Design review of a nanobody against a bacterial 2Fe-2S ferredoxin-type domain-containing protein

The nanobody covers a patch of this ferredoxin-type protein where strands and short loops meet helical segments, mixing hydrophobic side chains, charged groups and exposed backbone. All structures here are computer models, and every effect on binding is predicted from them rather than measured.

Target sequence: MFENVLNFFIKKDKHFVANVVNANKTLKVRRGEKLLTAALENGIKWPHYCRVGSCGTCRCKLLEGKIRPLTDFGYVLGAEQLKEGYILACQSILKSEIKVELNFKQKRIRRTKI

Starting nanobody: EVQLQASGGGLVQPGGSLRLSCAASGIDLSFYTTSWYRQAPGKQREVVATIWVAGTTKYQDSVEGRFTISRDMAKNTVYLQMNSLKPEDTAVYFCNAESIYEDGDDYWGQGTQVTVSS

Folding the sequences together gives this model.
Amino acid sequence: MFENVLNFFIKKDKHFVANVVNANKTLKVRRGEKLLTAALENGIKWPHYCRVGSCGTCRCKLLEGKIRPLTDFGYVLGAEQLKEGYILACQSILKSEIKVELNFKQKRIRRTKI
Amino acid sequence: EVQLQASGGGLVQPGGSLRLSCAASGIDLSFYTTSWYRQAPGKQREVVATIWVAGTTKYQDSVEGRFTISRDMAKNTVYLQMNSLKPEDTAVYFCNAESIYEDGDDYWGQGTQVTVSS
């Protein structure tokens, strides 16, 4: 029992590395921390608006790695964006080291079109 | 029900080629990271090649330049082209589909035996 409690706290302090390859920047993302939160704390000017996964402004292309989504990204991202590997940084928990591509000038997704 | 059907294995001489296929049903591989693994007798299963949703590929050092992972999403199938085969490539080969968006989604195919022997 004590060993299981200690292992729980140790896992909470672990982190993964996120590499924003097109910006040549890396950042540490704590276990359970949202990717966007870590990026902003590290001074990366990551596009965002809603921060709750409804607008798509925080999207990036996942080139390598694994994340746990906190919401169904399909409510915001279209099927083609999902097949290109897009994720929402404001709603992503890292499960591995990742590499992403980020358009720093992107705007929110307008959902009134087909 | 999700199924991954690996095929294309066989007996081949050193220097030969084989093409493995992994056809999926029950899921759309366009949304998954797919990998080929291999396991030789008495050895741990090891990743050989991976292709991510975005199309990025990565290879184990020992097969890079000889093996090519690819996919045909119209056929919902992932391939492993294996050229310049060596006796060390002898193993059971498995395909795997893993979601990048959901923790714990992890599908495995049956293995297909590859034997490289003179």

Numbering is sequential along each chain, not by an antibody scheme. In the starting binder, S30 and F31 of CDR1 rest against the helix carrying target L82 and K83. CDR2 spans target K61, L63, E64, K83 and G85. In CDR3, E98 forms a salt bridge with target K66, I100 pairs its backbone with target I67, and Y101 lies on target I67, P69 and F73. Each step modifies the working design, the best so far, and is compared with it.

Step 1. D103G/D106N is expected to enhance affinity and becomes the working design. Neither CDR3 position holds a steady contact with the target before or after, so direct contacts do not explain the gain. Removing negative charge or changing the loop's flexibility may help indirectly.

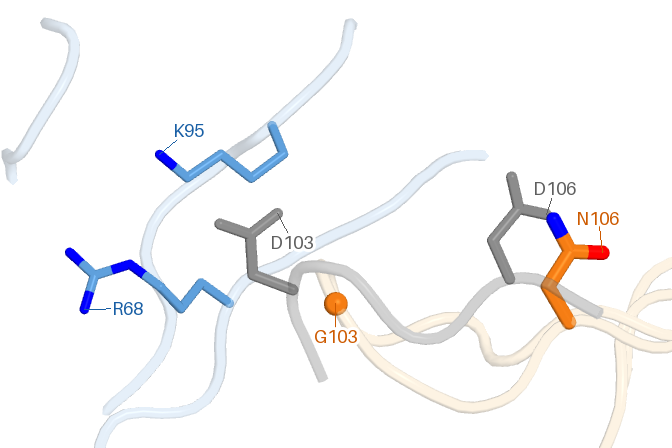
Binder D103G/D106N is shown with target R68 and K95, with old side chains gray, new ones orange and target residues blue. These views use one predicted model apiece and draw its polar contacts as dashes; some don't hold up in repeat predictions, and the text doesn't count them.

Step 2. D28N/V53G is expected to be a much weaker binder and is discarded. In the working design, binder D28 forms a salt bridge with target K83, which neutral asparagine loses. Binder V53 sits against target K83 and G85, whereas glycine only grazes that stretch. Lost charge pairing and lost packing could both contribute.

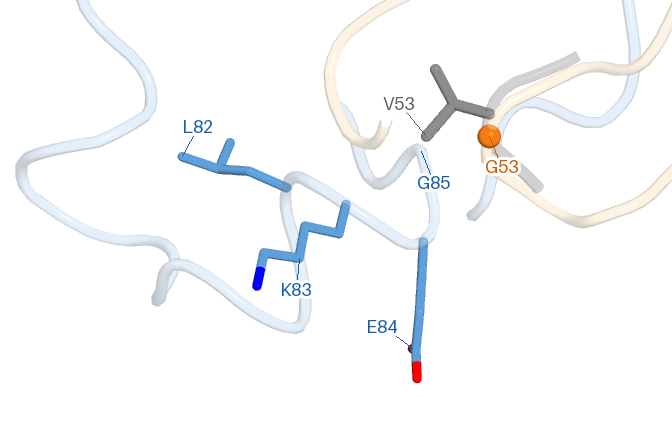
Binder V53G is shown with target L82, K83, E84 and G85.

Step 3. W52S/E98D is expected to reduce affinity and is not kept. Serine trades the tryptophan's packing on target L63 and E64 for a hydrogen bond to the L63 backbone, and binder T56 loses its hold on both residues. Binder D98 retains the salt bridge to target K66, and binder K58 gains one to target E64. The new polar contacts apparently do not make up for those lost.

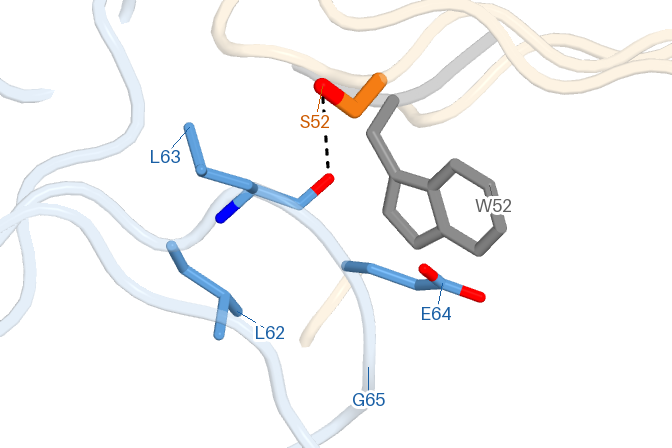
Binder W52S appears with target L62, L63, E64 and G65.

Step 4. With F31Y/E98D/D105P, the nanobody is expected to be a stronger binder, and all three substitutions carry forward. Binder Y31 still covers target L82 and K83, binder D98 still pairs with target K66, and position 105 has no lasting target contact. The backbone of binder S99 gains a hydrogen bond to target K66. This may reflect a better-seated CDR3, though no single substitution can be credited.

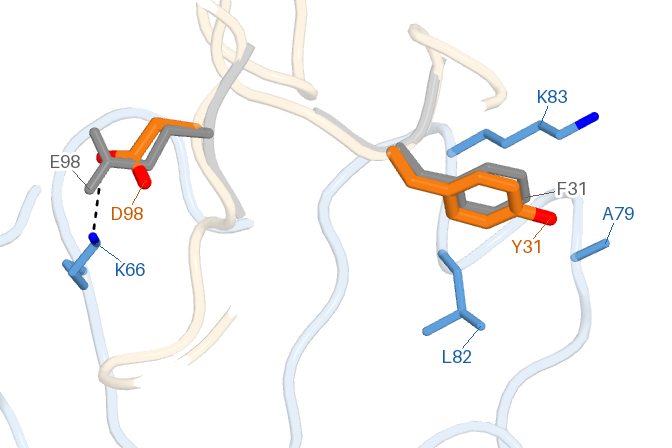
Binder F31Y/E98D is drawn with target K66, A79, L82 and K83.

Step 5. Y31L/V53R/S99T is expected to reduce affinity sharply and is set aside. Leucine keeps contact with target L82 and K83. Arginine stays against target G85 and hydrogen-bonds to the L82 backbone, but gives up valine's packing on K83. Threonine loses the backbone hydrogen bond to target K66. Either loss, or removal of the aromatic ring, could matter.

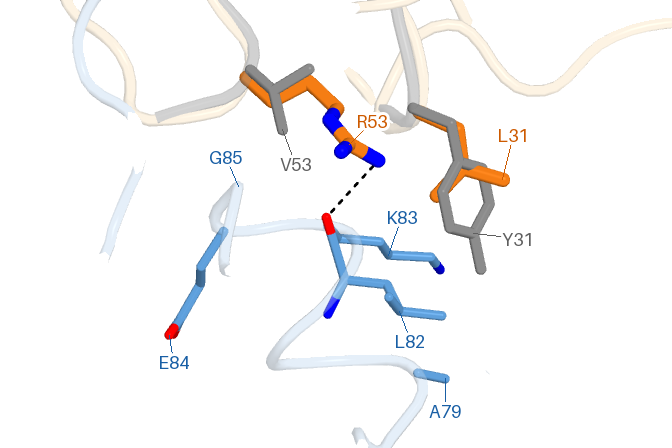
Binder Y31L/V53R is shown with target L82, K83, E84 and G85.

Step 6. D28Y/E102N is expected to be a far weaker binder, so the working design stands. Tyrosine loses the salt bridge to target K83. Asparagine preserves binder E102's backbone hydrogen bond with target I67 and its contact with target K95, but neither packs nor pairs with target R68. Both substitutions remove an acid facing a basic residue, suggesting that charge complementarity matters here.

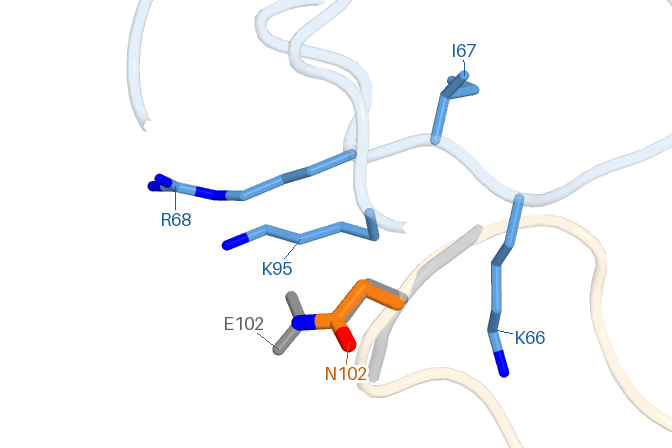
Binder E102N appears with target K66, I67, R68 and K95.

Step 7. Y31L/D98E/P105D is expected to reduce affinity and is dropped. Leucine still meets target L82 and K83, and glutamate still pairs with target K66, yet binder S99 loses its backbone hydrogen bond. That bond arrives in step 4 and leaves when the same positions change again, so they may help position the loop.

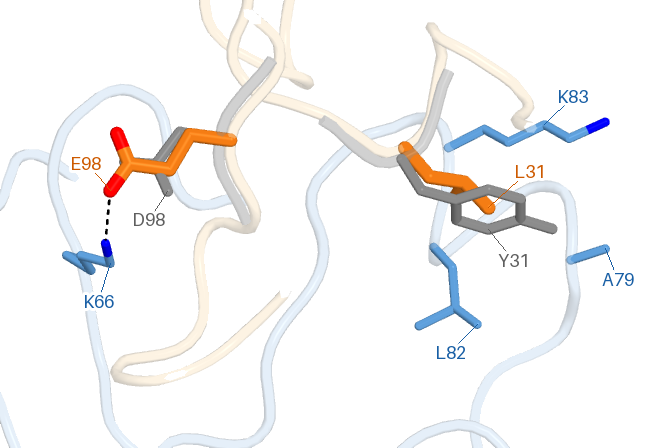
Binder Y31L/D98E is drawn with target K66, A79, L82 and K83.

Step 8. S30A/I100Q is expected to leave affinity about unchanged and is not adopted. Alanine rests on target K83 as serine does. Glutamine reproduces isoleucine's contact with target L62 and its backbone hydrogen bond with target I67. Neither the serine hydroxyl nor the branched hydrophobic side chain appears essential.

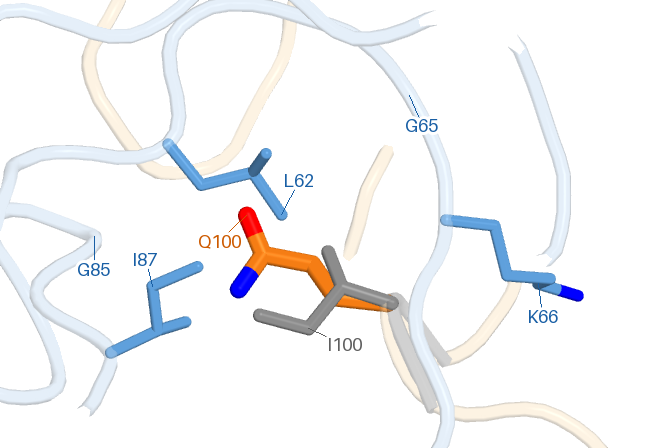
Binder I100Q is shown with target L62, G65, K66, G85 and I87.

Step 9. S30A/I100P is expected to enhance affinity and becomes the working design. Binder A30 again touches target K83, while proline keeps the backbone hydrogen bond with target I67 but loses contact with target L62. Only position 100 differs from step 8, which points to proline. Its ring restricts the backbone and may hold the carbonyl ready to accept that bond.

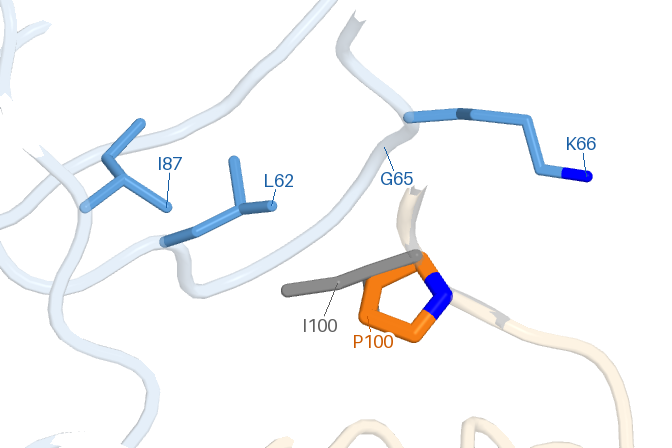
Binder I100P appears with target L62, G65, K66 and I87.

Step 10. Y31N/Y101L is expected to be a weaker binder and is not retained. Asparagine touches target K83 but no longer L82, and leucine covers target I67 and P69 but no longer F73. Each smaller side chain loses a hydrophobic partner, suggesting that the reach of the aromatic rings is useful.

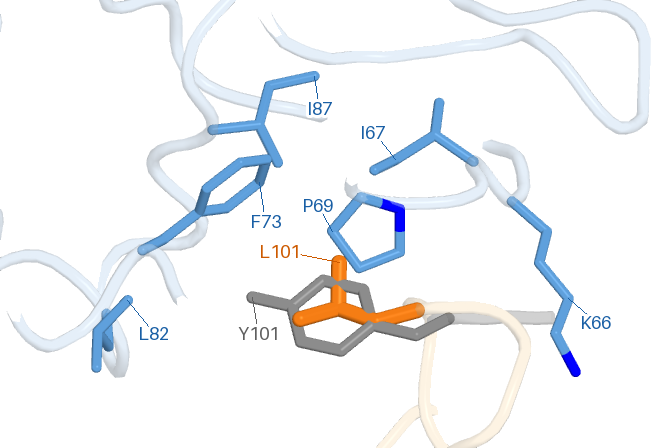
Binder Y101L is drawn with target I67, P69, F73 and L82.

Step 11. A54I/Y101I is expected to reduce affinity greatly and is discarded. Beforehand, binder A54 touches target L63, and binder Y101 spans target I67, P69 and F73. The variant cannot be placed reliably on the target, so crowding at position 54 and lost aromatic coverage at 101 remain conjectures.

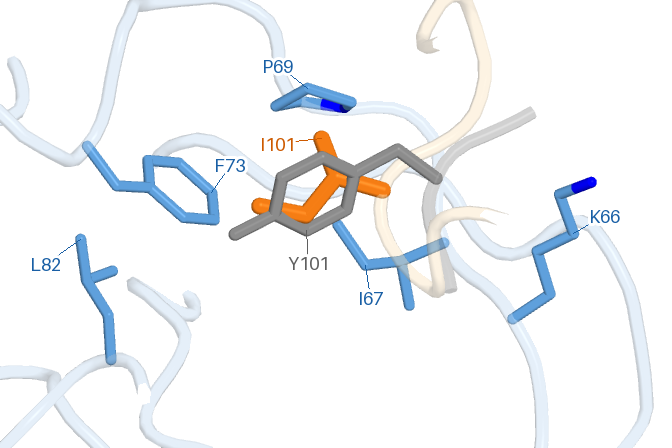
Binder Y101I is shown with target I67, P69, F73 and L82.

Step 12. W52F/E102D is expected to bind about equally well, and the working design stays. Phenylalanine covers target L63 and E64 as tryptophan does. Aspartate keeps the backbone bond with target I67 and still lies against target R68 and K95, but without glutamate's salt bridges to them. Those bridges may be dispensable while a negative charge stays nearby, unless W52F offsets their loss.

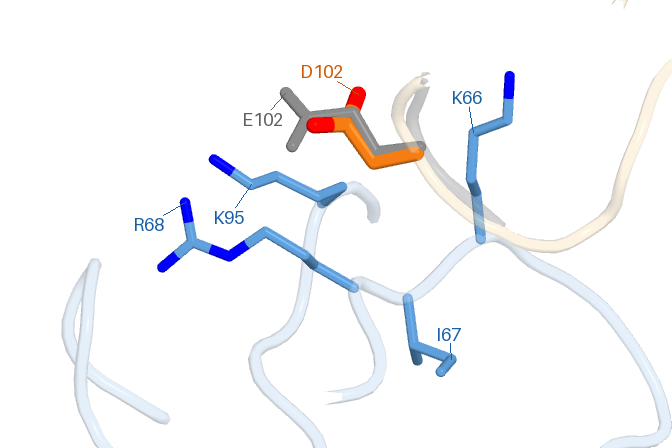
Binder E102D appears with target K66, I67, R68 and K95.

Step 13. S99D/P100A/E102P is expected to be a much weaker binder and is dropped. The backbone hydrogen bonds to target K66 and I67 disappear, as do the salt bridges to target R68 and K95. Binder P102 rests on target P69, binder Y101 leaves target I67, and binder W52 gains packing and a hydrogen bond at target G65. Proline lacks an amide hydrogen, which may disrupt backbone pairing at 102, although the other substitutions could also shift the loop.

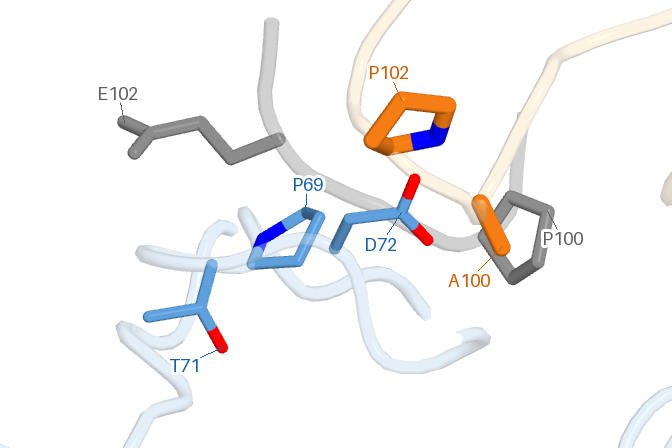
Binder P100A/E102P is shown with target P69, T71 and D72, with the old binder overlaid on the new pose.

Step 14. Y31N/D98Y/E102N is expected to reduce affinity steeply and is set aside. It removes the ring covering target L82 and K83, along with the acids paired with target K66, R68 and K95. No trustworthy binding arrangement emerges, so the new contacts are unknown.

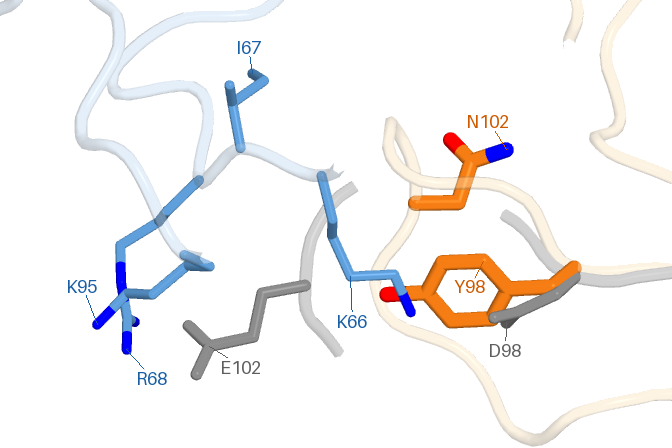
Binder D98Y/E102N is shown with target K66, I67, R68 and K95, with the variant overlaid on the earlier design's pose.

Step 15. With D28G/V53I/Y101L, the nanobody is expected to be a far weaker binder, and nothing carries forward. Isoleucine preserves valine's contacts with target K83 and G85. However, glycine loses the K83 salt bridge, leucine again misses target F73, and binder E102 loses its bridge to target R68. These combined losses plausibly explain the decline.

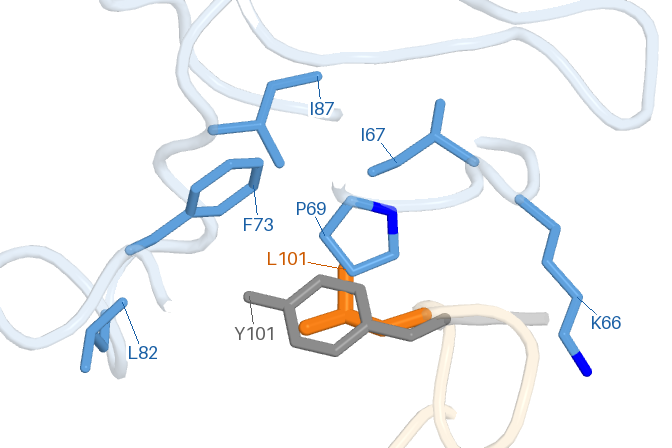
Binder Y101L appears with target I67, P69, F73 and I87.

Step 16. D28R/P100V is expected to reduce affinity substantially and is discarded. Valine keeps the backbone bond with target I67 and regains contact with target L62, but lacks proline's constraint. Arginine loses the salt bridge to target K83 and may repel that lysine, consistent with the poor predictions for other variants lacking binder D28.

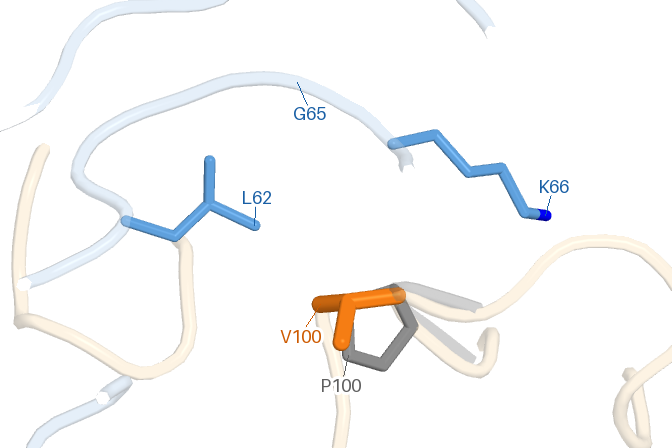
Binder P100V is drawn with target L62, G65 and K66.

Step 17. P100R/N106D is expected to be a much weaker binder and is not kept. Arginine retains the backbone bond with target I67, touches target L62 and G85, and hydrogen-bonds to the backbone of target L82. Binder position 106 still has no steady contact. The contacts do not explain the decline, which might reflect lost rigidity, a partly buried charge or the restored acid.

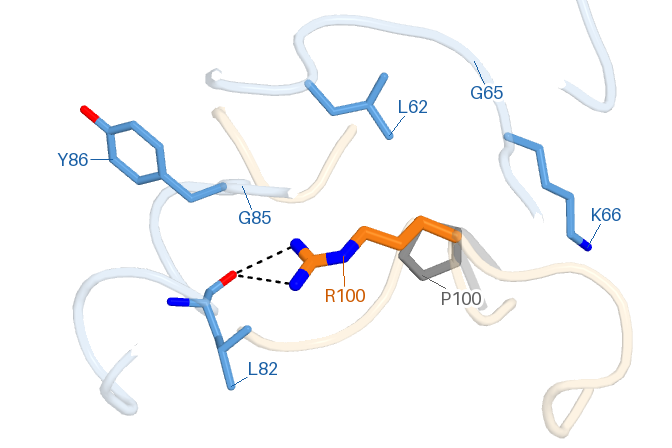
Binder P100R is shown with target L62, K66, L82 and G85.

Step 18. A54N/P100D is expected to reduce affinity greatly and is dropped. The substitutions replace the alanine against target L63 and the proline bonded to target I67, and the variant's placement is too uncertain to assign contacts. Polar groups may be costly to strip of water beside these hydrophobic residues.

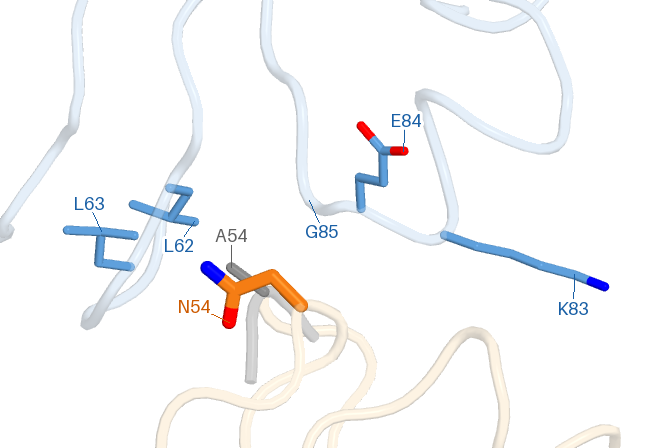
Binder A54N appears with target L62, L63, K83, E84 and G85.

The best design overall comes from step 9 and carries S30A/F31Y/E98D/I100P/D103G/D105P/D106N. It is expected to be a much stronger binder than the starting nanobody, and its interface is modelled with confidence.

Final nanobody: EVQLQASGGGLVQPGGSLRLSCAASGIDLAYYTTSWYRQAPGKQREVVATIWVAGTTKYQDSVEGRFTISRDMAKNTVYLQMNSLKPEDTAVYFCNADSPYEGGPNYWGQGTQVTVSS

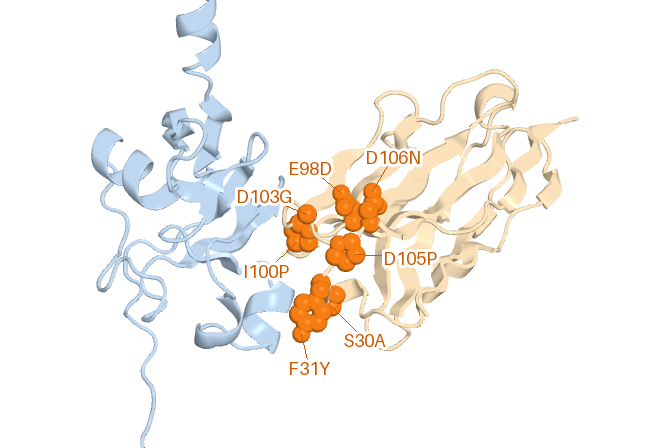
The final complex shows the target in pale blue and the binder in pale orange, with side chains that differ from the start as orange spheres.

For this target, the predictions favor a CDR3 whose backbone bonds to target K66 through position 99 and to target I67 through positions 100 and 102. Proline is the best residue tried at 100, while the variant with proline at 102 fares poorly. They also favor acids facing the basic residues: binder D28 for target K83, binder D98 for target K66, and glutamate or perhaps aspartate at binder 102 for target R68 and K95.

The preferred packing comes from aromatic rings, with binder Y31 on target L82 and K83, binder W52 or F52 on target L63 and E64, and binder Y101 reaching across target I67 and P69 to F73. Compact binder residues A30, V53 and A54 fill in around them, and binder T56 bonds to the backbone of target L63. Binder G103, P105 and N106 belong to the favored combination despite having no steady contact.

The predictions disfavor variants that remove the negative charge at binder 28 or 102, replace the aromatic rings with nonaromatic side chains, put a charge at 100 or break the CDR3 backbone pairing. Because every step combines substitutions, most of these preferences are inferred from patterns across variants.